# Substituting residues in a minibinder against heme oxygenase

The target, heme oxygenase from an unclassified Sediminibacterium: MDSLHKIYIMQSLLKDQTAEKHRIAERKPFNMRMFKGELNQQAYLHYLEQQLAIFTALEQHPLPHPSLNRIESISADIQELETAGALRKGELTATTTYKNYLSGLTPSEQLPHIYLHYLAIAYGGQIMKTKVPSKGLFYDFHNFEACILSIRQIQQDSWVNEVNKGYDAIINIFDALEATLLETTKIIEHA

The starting 64-residue minibinder: MTKEEKEFKKLLKRLIKALKKNDDEVLKIVKALKRIIGQYFPDDPVYSTVDNYLDIILEELEKK

Structure prediction before any mutation:
Amino acid sequence: MDSLHKIYIMQSLLKDQTAEKHRIAERKPFNMRMFKGELNQQAYLHYLEQQLAIFTALEQHPLPHPSLNRIESISADIQELETAGALRKGELTATTTYKNYLSGLTPSEQLPHIYLHYLAIAYGGQIMKTKVPSKGLFYDFHNFEACILSIRQIQQDSWVNEVNKGYDAIINIFDALEATLLETTKIIEHA
Amino acid sequence: MTKEEKEFKKLLKRLIKALKKNDDEVLKIVKALKRIIGQYFPDDPVYSTVDNYLDIILEELEKK
């Protein structure tokens, strides 16, 4: 197998070559706490603030299907949590870095990140909705199958490196969320 | 939708109901879902988030 053939193999199957970082991101301690139902409303609000920043950057241009839109659902969940007494902590540096990177991309260059973020919450979001301390409107899609199909019809194996860059950003954001949560926990325990 | 996609959706709905009720069926449903995902949708991001969550559920059940 020559070097060109190896390059084709590594770039020929988008899902195969991005699966490792996808699994790493999903097993980060913060996401594990969320899936186990261990986040309180304050920590979940902080998570949603990061999601709002990312999805706002992605939704500045038309999505492959209009029902993919998440900004309104995320904003509604944030309002729910604020009404319940949770307070915004704001955007993490890792989130701002990724948001600024996304905002500098053309609509075509954003598509790998749309593949990354929207497909991950498609079916998995239905489970996560049962675990989070919110109504979880963020996870509700209208026209679910059409939304998935709209992304599958345009996905390209050439997106491997860009999708993996997106997973690295998600990993960094999960690490920052966890660090913030642990710092808050130490303060409560010693107060 | 393919037959496999329809079966996945049926099992996912059953899993969600079983999780809400702490039903003893959870282990059986998780194993069925993992078989379908592994056989028909390996590494597919639409399904792999579910597959990773199923692993976590199995790990928690095995601690008991």

The site is helical. Binder helix 1 rests against the target's Tyr123, Gln126 and Ile127, while helix 3 runs from the target's Leu119 across Gly124 to Phe35. Charged target residues, including Glu26, Arg27 and Arg152, border this largely nonpolar surface.

All structures here are models, and every binding outcome is predicted from them rather than measured. Substitutions are always in the binder, and each mutant is compared with the parent sequence, the best design up to that point.

## Isoleucine 16 to methionine, glutamate 60 to aspartate

On this prediction, these substitutions would make binding weaker. In helix 1, Met16 trades the target's Gln126 for Ile127 and Thr130. In helix 3, the shorter Asp60 keeps the salt bridge to target Lys36. Binder Asn52 loses its hydrogen bond to target Glu26, which may contribute. The parent sequence stays.

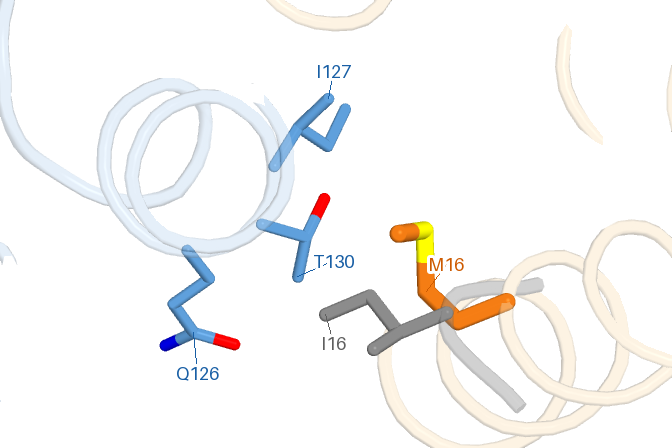
Isoleucine 16 to methionine beside target Gln126, Ile127 and Thr130, with the old side chain gray, the new one orange and target residues blue. Throughout, dashed lines are the polar contacts of just the one model drawn; the text goes by what most predictions agree on, which may be fewer bonds.

## Phenylalanine 8 to lysine, aspartate 44 to glutamate

In silico, this pair should lower affinity sharply, and the mutant cannot be placed reliably. In the parent, Phe8 of helix 1 lies against target Tyr123, and loop residue Asp44 pairs with target Arg152. Replacing a ring with a charge is the more drastic change, though either could be responsible. Neither is kept.

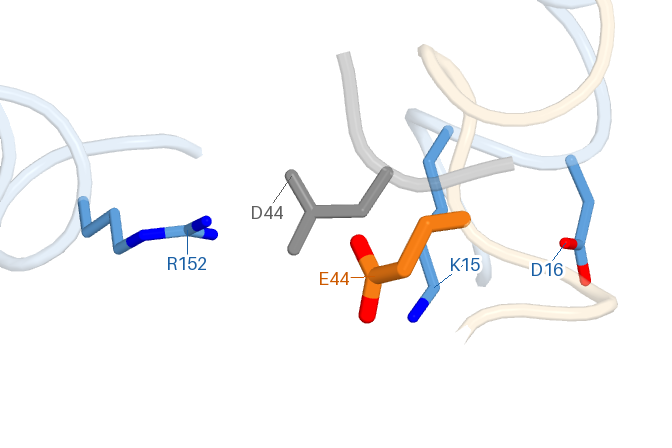
Aspartate 44 to glutamate, laid onto the parent's pose, with target Lys15, Asp16 and Arg152.

## Lysine 9 to serine, valine 46 to phenylalanine

With these substitutions, the predicted association seems to hold. Ser9 gives up lysine's contact with target Tyr123 and its salt bridge to Glu145. Phe46, early in helix 3, keeps the target's Leu119 and Tyr123 but exchanges Ile148 and Arg152 for Tyr115 and Ala120. Gains may offset losses, and the parent is retained.

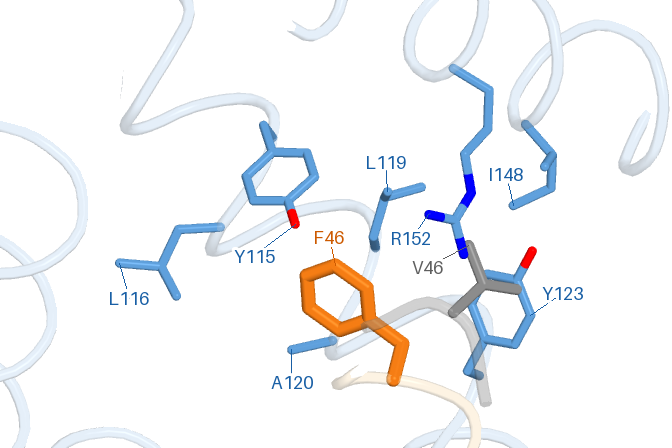
Valine 46 to phenylalanine among target residues including Tyr115, Leu119, Ala120 and Tyr123.

## Aspartate 43 to glycine, serine 48 to alanine

This mutant is predicted to bind more strongly than the parent sequence. Gly43 removes a loop charge that sat near the target's like-charged Asp16, and the backbone of binder Pro42 gains a hydrogen bond to target Lys15. Ala48 forgoes serine's hydrogen bond to target His22, yet binder Thr49 and Asn52 now reach target Phe35. Less repulsion or a reseated helix could explain the gain. Both substitutions enter the parent sequence.

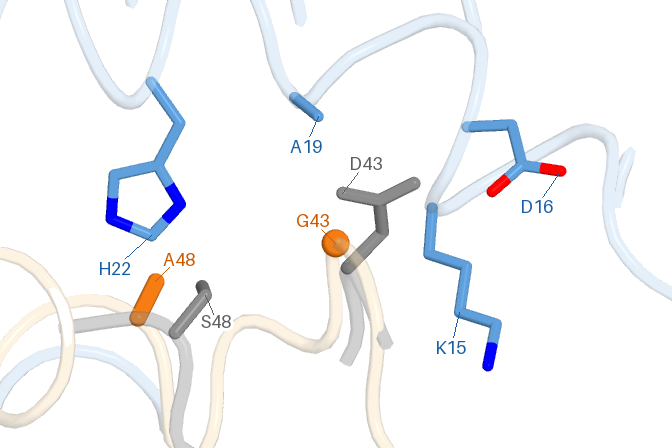
Aspartate 43 to glycine and serine 48 to alanine, with target Lys15, Asp16, Ala19 and His22.

## Threonine 49 to tyrosine, aspartate 55 to tyrosine

The models suggest that these helix 3 substitutions would weaken binding. Tyr49 reaches target Met128 but loses threonine's hydrogen bonds to target Glu26 and the Ala120 backbone. Tyr55 replaces a salt bridge to target Arg23 with contacts to Arg27 and Met32, and binder Glu59 loses its bridge to that same Arg27. Added bulk apparently cannot repay the polar losses, and both are dropped.

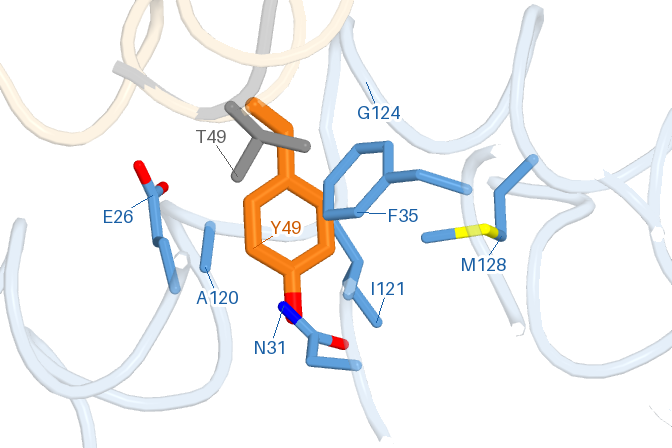
Threonine 49 to tyrosine near target Glu26, Phe35, Ala120, Gly124 and Met128.

## Phenylalanine 8 to glutamate, isoleucine 56 to methionine

In silico, these changes should greatly reduce affinity, and no dependable complex emerges. The parent's Ile56 nestles against the target's Met32, Phe35 and Lys36, and methionine preserves its hydrophobic character. Suspicion therefore falls on again replacing the ring beside target Tyr123 with a charge. The parent stands.

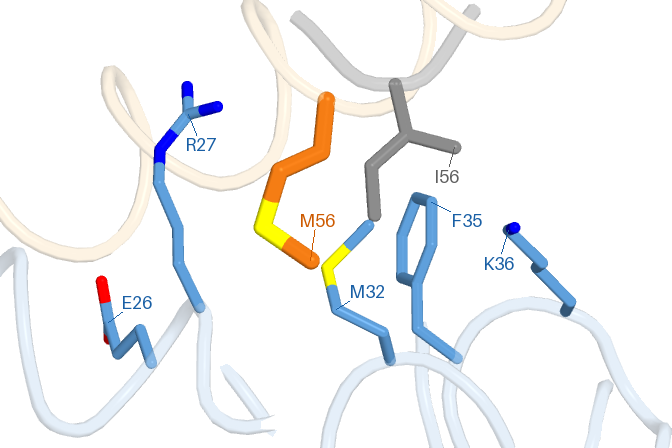
Isoleucine 56 to methionine, with target Glu26, Arg27, Met32, Phe35 and Lys36.

## Proline 45 to glycine, threonine 49 to serine

With this pair, the modeled association seems to improve. Gly45 relinquishes most of proline's contact with target Tyr115 and Leu119. Ser49 keeps the hydrogen bond to target Glu26 and adds one to His22, while binder Glu5 now hydrogen-bonds to target Tyr123. Smaller residues may let helix 3 settle more favorably, although their effects cannot be separated. This mutant becomes the parent sequence.

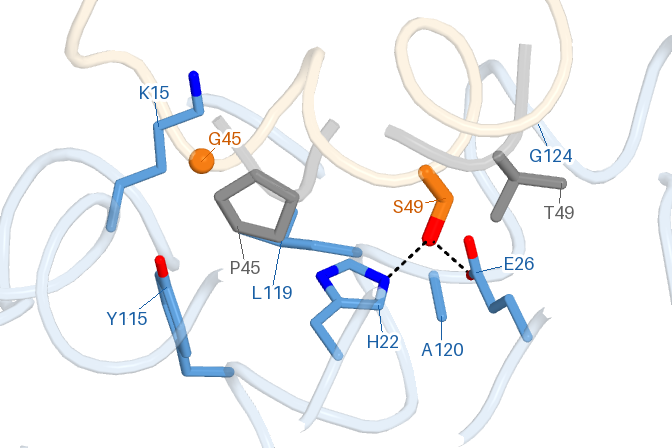
Threonine 49 to serine and proline 45 to glycine, with target His22, Glu26, Tyr115, Leu119 and Ala120.

## Glutamate 5 to glutamine, isoleucine 57 to threonine

This mutant is expected to bind less strongly than the parent sequence. Gln5, in helix 1, loses the hydrogen bond to target Tyr123. Thr57, late in helix 3, only grazes target Phe35, whose ring probably suits the larger, nonpolar isoleucine better. Neither is carried forward.

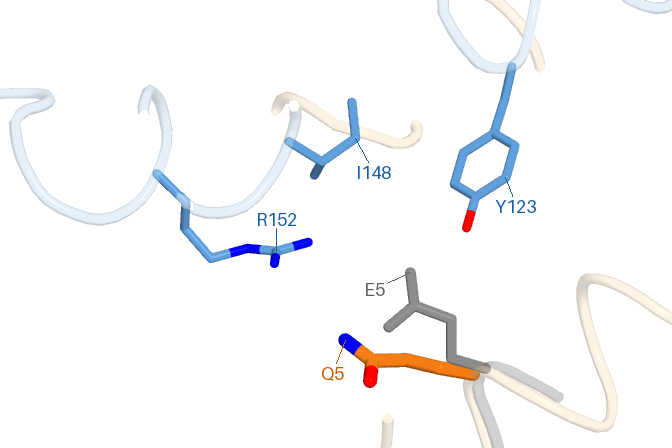
Glutamate 5 to glutamine, with target Tyr123, Ile148 and Arg152.

## Valine 30 to alanine, isoleucine 56 to methionine

On this prediction, these substitutions would leave binding about the same. Position 30, in helix 2, makes no lasting target contact either way. Met56 meets the same target residues as isoleucine: Arg27, Met32 and Phe35. Its apparent tolerance supports blaming position 8 earlier. Binder Glu5 loses its hydrogen bond without evident cost. The parent is unchanged.

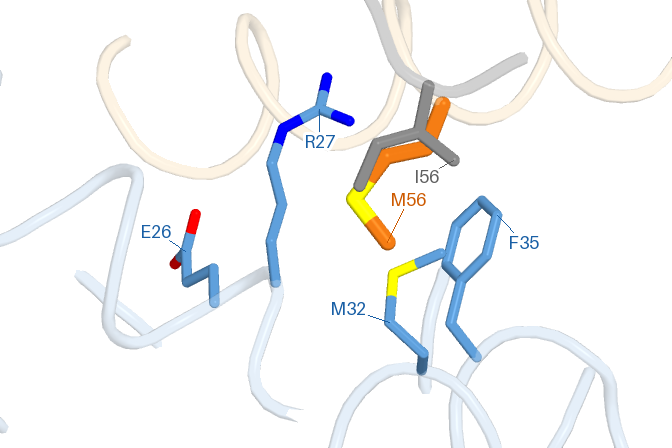
Isoleucine 56 to methionine beside target Glu26, Arg27, Met32 and Phe35.

## Leucine 12 to phenylalanine, valine 30 to alanine

In silico, this pair should not appreciably alter affinity. Like leucine, Phe12 in helix 1 covers the target's Tyr123, Gln126 and Ile127, while Ala30 stays away from the interface. This patch seems to accept a larger hydrophobe without rewarding it, so the parent stays.

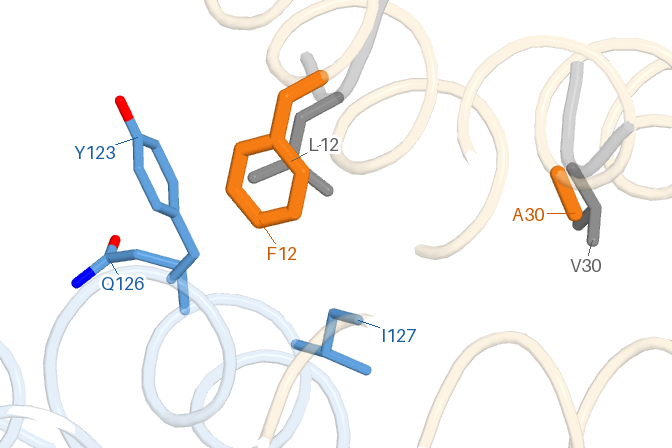
Leucine 12 to phenylalanine and valine 30 to alanine, with target Tyr123, Gln126 and Ile127.

## Serine 49 to tryptophan, tyrosine 53 to tryptophan

With these tryptophans, the predicted association deteriorates severely. Trp49 extends to target Tyr167 but forfeits serine's hydrogen bonds to His22 and Glu26. Trp53, midway along helix 3, remains against the target's Phe35, Gly124 and Met128 but loses tyrosine's hydrogen bond to Asn31. Both positions may need their hydroxyls more than extra surface. Neither is kept.

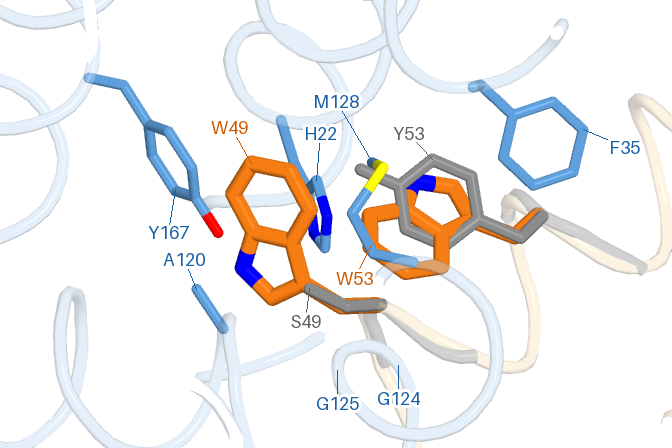
Tyrosine 53 to tryptophan and serine 49 to tryptophan, with target His22, Phe35, Gly124, Met128 and Tyr167.

## Valine 46 to threonine, tyrosine 53 to tryptophan

This mutant is predicted to bind far less strongly than the parent sequence. Thr46 gains a hydrogen bond to target Arg152 but leaves Leu119, placing a polar group in mostly nonpolar surroundings. Trp53 again lacks the bond to target Asn31. That recurrence makes tryptophan suspect without clearing threonine, and the parent remains.

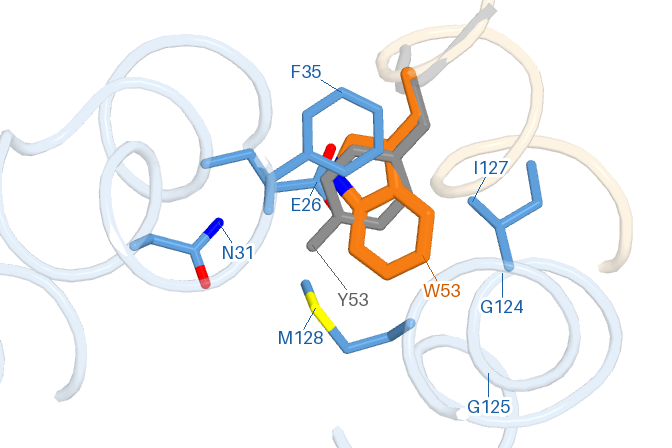
Tyrosine 53 to tryptophan near target Glu26, Asn31, Phe35, Gly124 and Met128.

## Valine 50 to tyrosine, glutamate 59 to tyrosine

The models suggest that this pair would make binding much weaker, with no trustworthy placement. The parent's Val50 fits against target Tyr123 and Gly124, where a ring may lack room. Tyr59 cannot reproduce glutamate's salt bridge to target Arg27. Either could matter, and both are discarded.

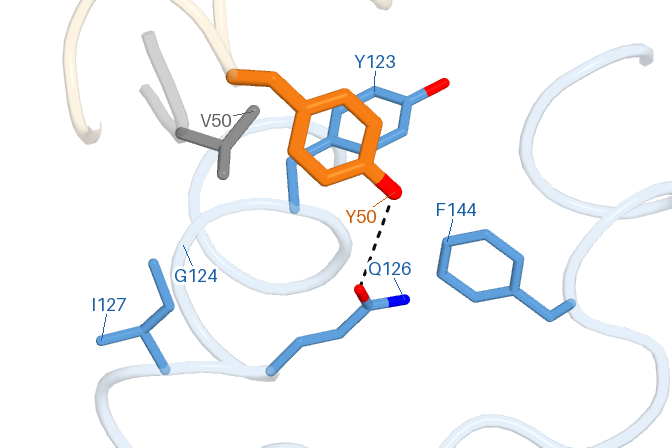
Valine 50 to tyrosine, with target Tyr123, Gly124, Gln126, Ile127 and Phe144.

## Tyrosine 47 to asparagine, serine 49 to asparagine

In silico, these asparagines should lower affinity drastically, and the binder's position becomes uncertain. The parent's Tyr47 leans on target Tyr123, and asparagine offers much less surface. At position 49, an amide may not fit where serine's hydroxyl links target His22 and Glu26. The parent is retained.

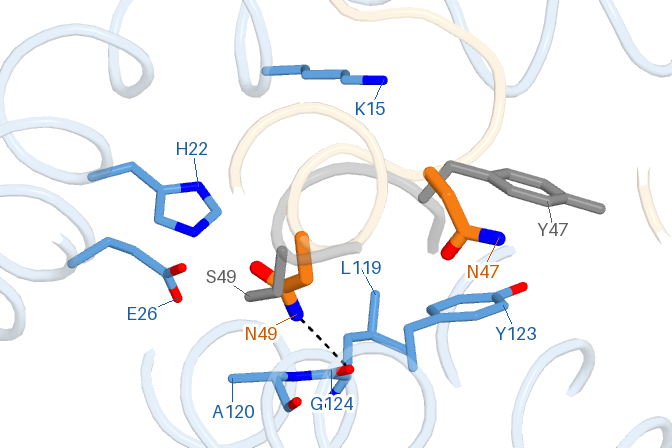
Serine 49 to asparagine and tyrosine 47 to asparagine, with target His22, Glu26, Ala120 and Tyr123.

## Aspartate 44 to glutamate, alanine 48 to tyrosine

With these changes, the modeled association seems to weaken. Glu44 preserves the salt bridge to target Arg152, pointing toward lysine 8 as the earlier cause of a lost pose. Tyr48 spreads from target Lys15 to Ala19 and His22, hydrogen-bonding to the Ala19 backbone. Binder Val50 loses touch with target Gly124, but the contacts do not clearly explain the decline. Neither is adopted.

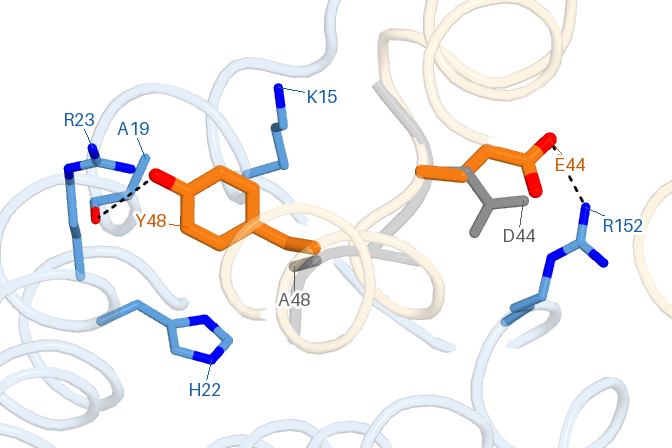
Alanine 48 to tyrosine and aspartate 44 to glutamate, with target Lys15, Ala19, His22, Arg23 and Arg152.

## Phenylalanine 8 to tyrosine, valine 50 to glutamate

This mutant is expected to bind much less strongly than the parent sequence, and its pose is unresolved. Both original residues touch target Tyr123. Tyr8 merely adds a hydroxyl, whereas Glu50 would bury a charge beside target Gly124. Glutamate looks the likelier cause, though tyrosine may contribute. The parent stands.

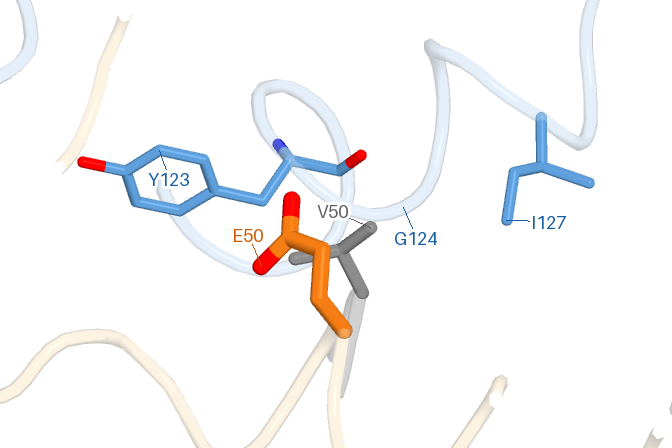
Valine 50 to glutamate beside target Tyr123, Gly124 and Ile127.

## Glycine 43 to aspartate, isoleucine 56 to methionine

On this prediction, these substitutions would make little difference to binding. The restored Asp43 touches target Gln11 and again approaches Asp16, while Met56 keeps isoleucine's contacts. This tolerance cautions against crediting the earlier gain to charge removal alone. The parent is kept.

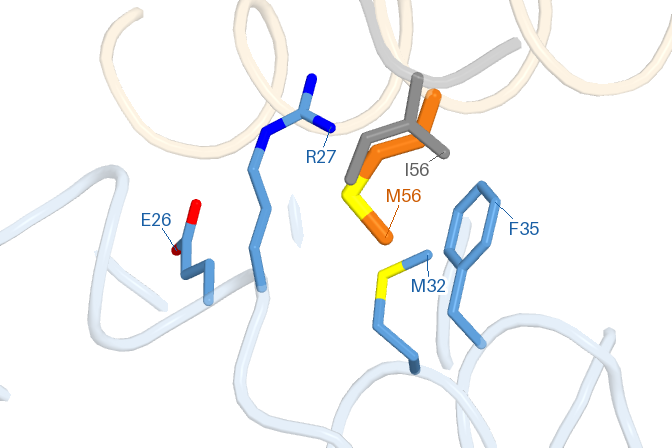
Isoleucine 56 to methionine near target Glu26, Arg27, Met32 and Phe35.

## Valine 50 to leucine, tyrosine 53 to arginine

In silico, this pair should lower affinity steeply. Leu50 adds contact with target Ile127. Arg53 loses the target's Met128 and Asn31, instead bonding to the Gly124 backbone and forming a salt bridge with Glu26. Binder Ser49 and Asn52 both lose their hydrogen bonds to that glutamate, suggesting that arginine disrupts an existing network. Neither is carried forward.

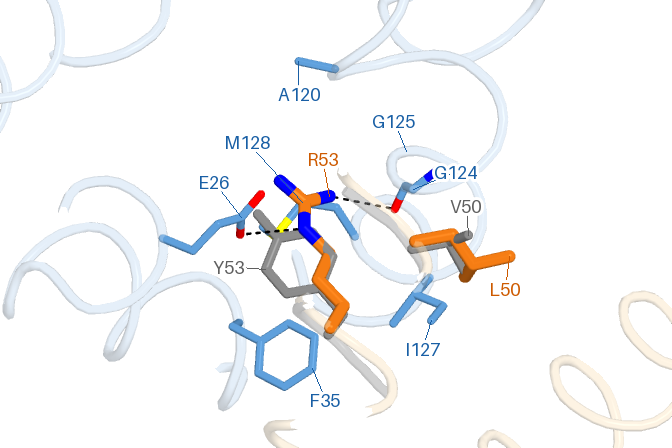
Tyrosine 53 to arginine and valine 50 to leucine, with target Glu26, Phe35, Gly124, Ile127 and Met128.

## The resulting design

The best design overall: MTKEEKEFKKLLKRLIKALKKNDDEVLKIVKALKRIIGQYFPGDGVYASVDNYLDIILEELEKK

It carries aspartate 43 to glycine, proline 45 to glycine, serine 48 to alanine and threonine 49 to serine. Its interface is modeled with confidence, and it is predicted to bind more strongly than the starting design.

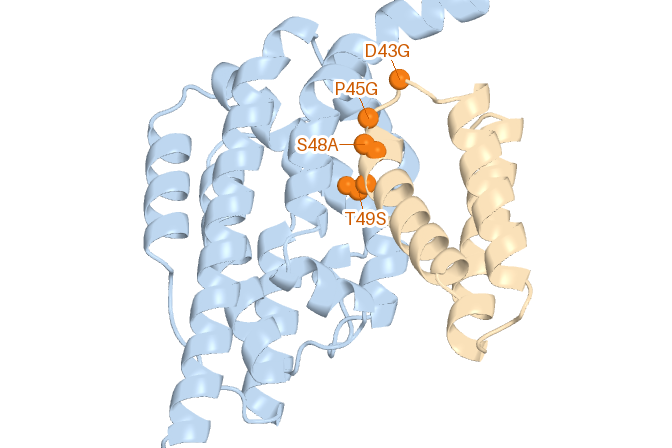
The final complex, with the target pale blue, the binder pale orange and side chains that differ from the start as orange spheres.

## What this target wants from a binder

Because substitutions came in pairs, preferences at single positions are inferences. The predictions favor a hydrophobic cluster around target Tyr123, formed by binder Phe8, Leu12, Val46, Tyr47 and Val50. Phenylalanine appears acceptable at 12 and perhaps 46. Toward target Phe35, they favor binder Tyr53, whose hydroxyl reaches target Asn31, with isoleucine or methionine at 56 and isoleucine at 57.

Around the start of helix 3, the predictions favor small residues: glycine at 45, alanine at 48 and serine at 49, which hydrogen-bonds to target His22 and Glu26. Position 43 seems to accept glycine or aspartate. At the edges, the best design keeps acidic residues at 44 and 59, facing target Arg152 and Arg27.

The predictions disfavor charge at binder position 8, anything larger than valine at 50, tryptophan or arginine at 53, and aromatic bulk at 48 or 49. On this surface, extra contact appears to be worth less than a close fit that preserves the polar interactions.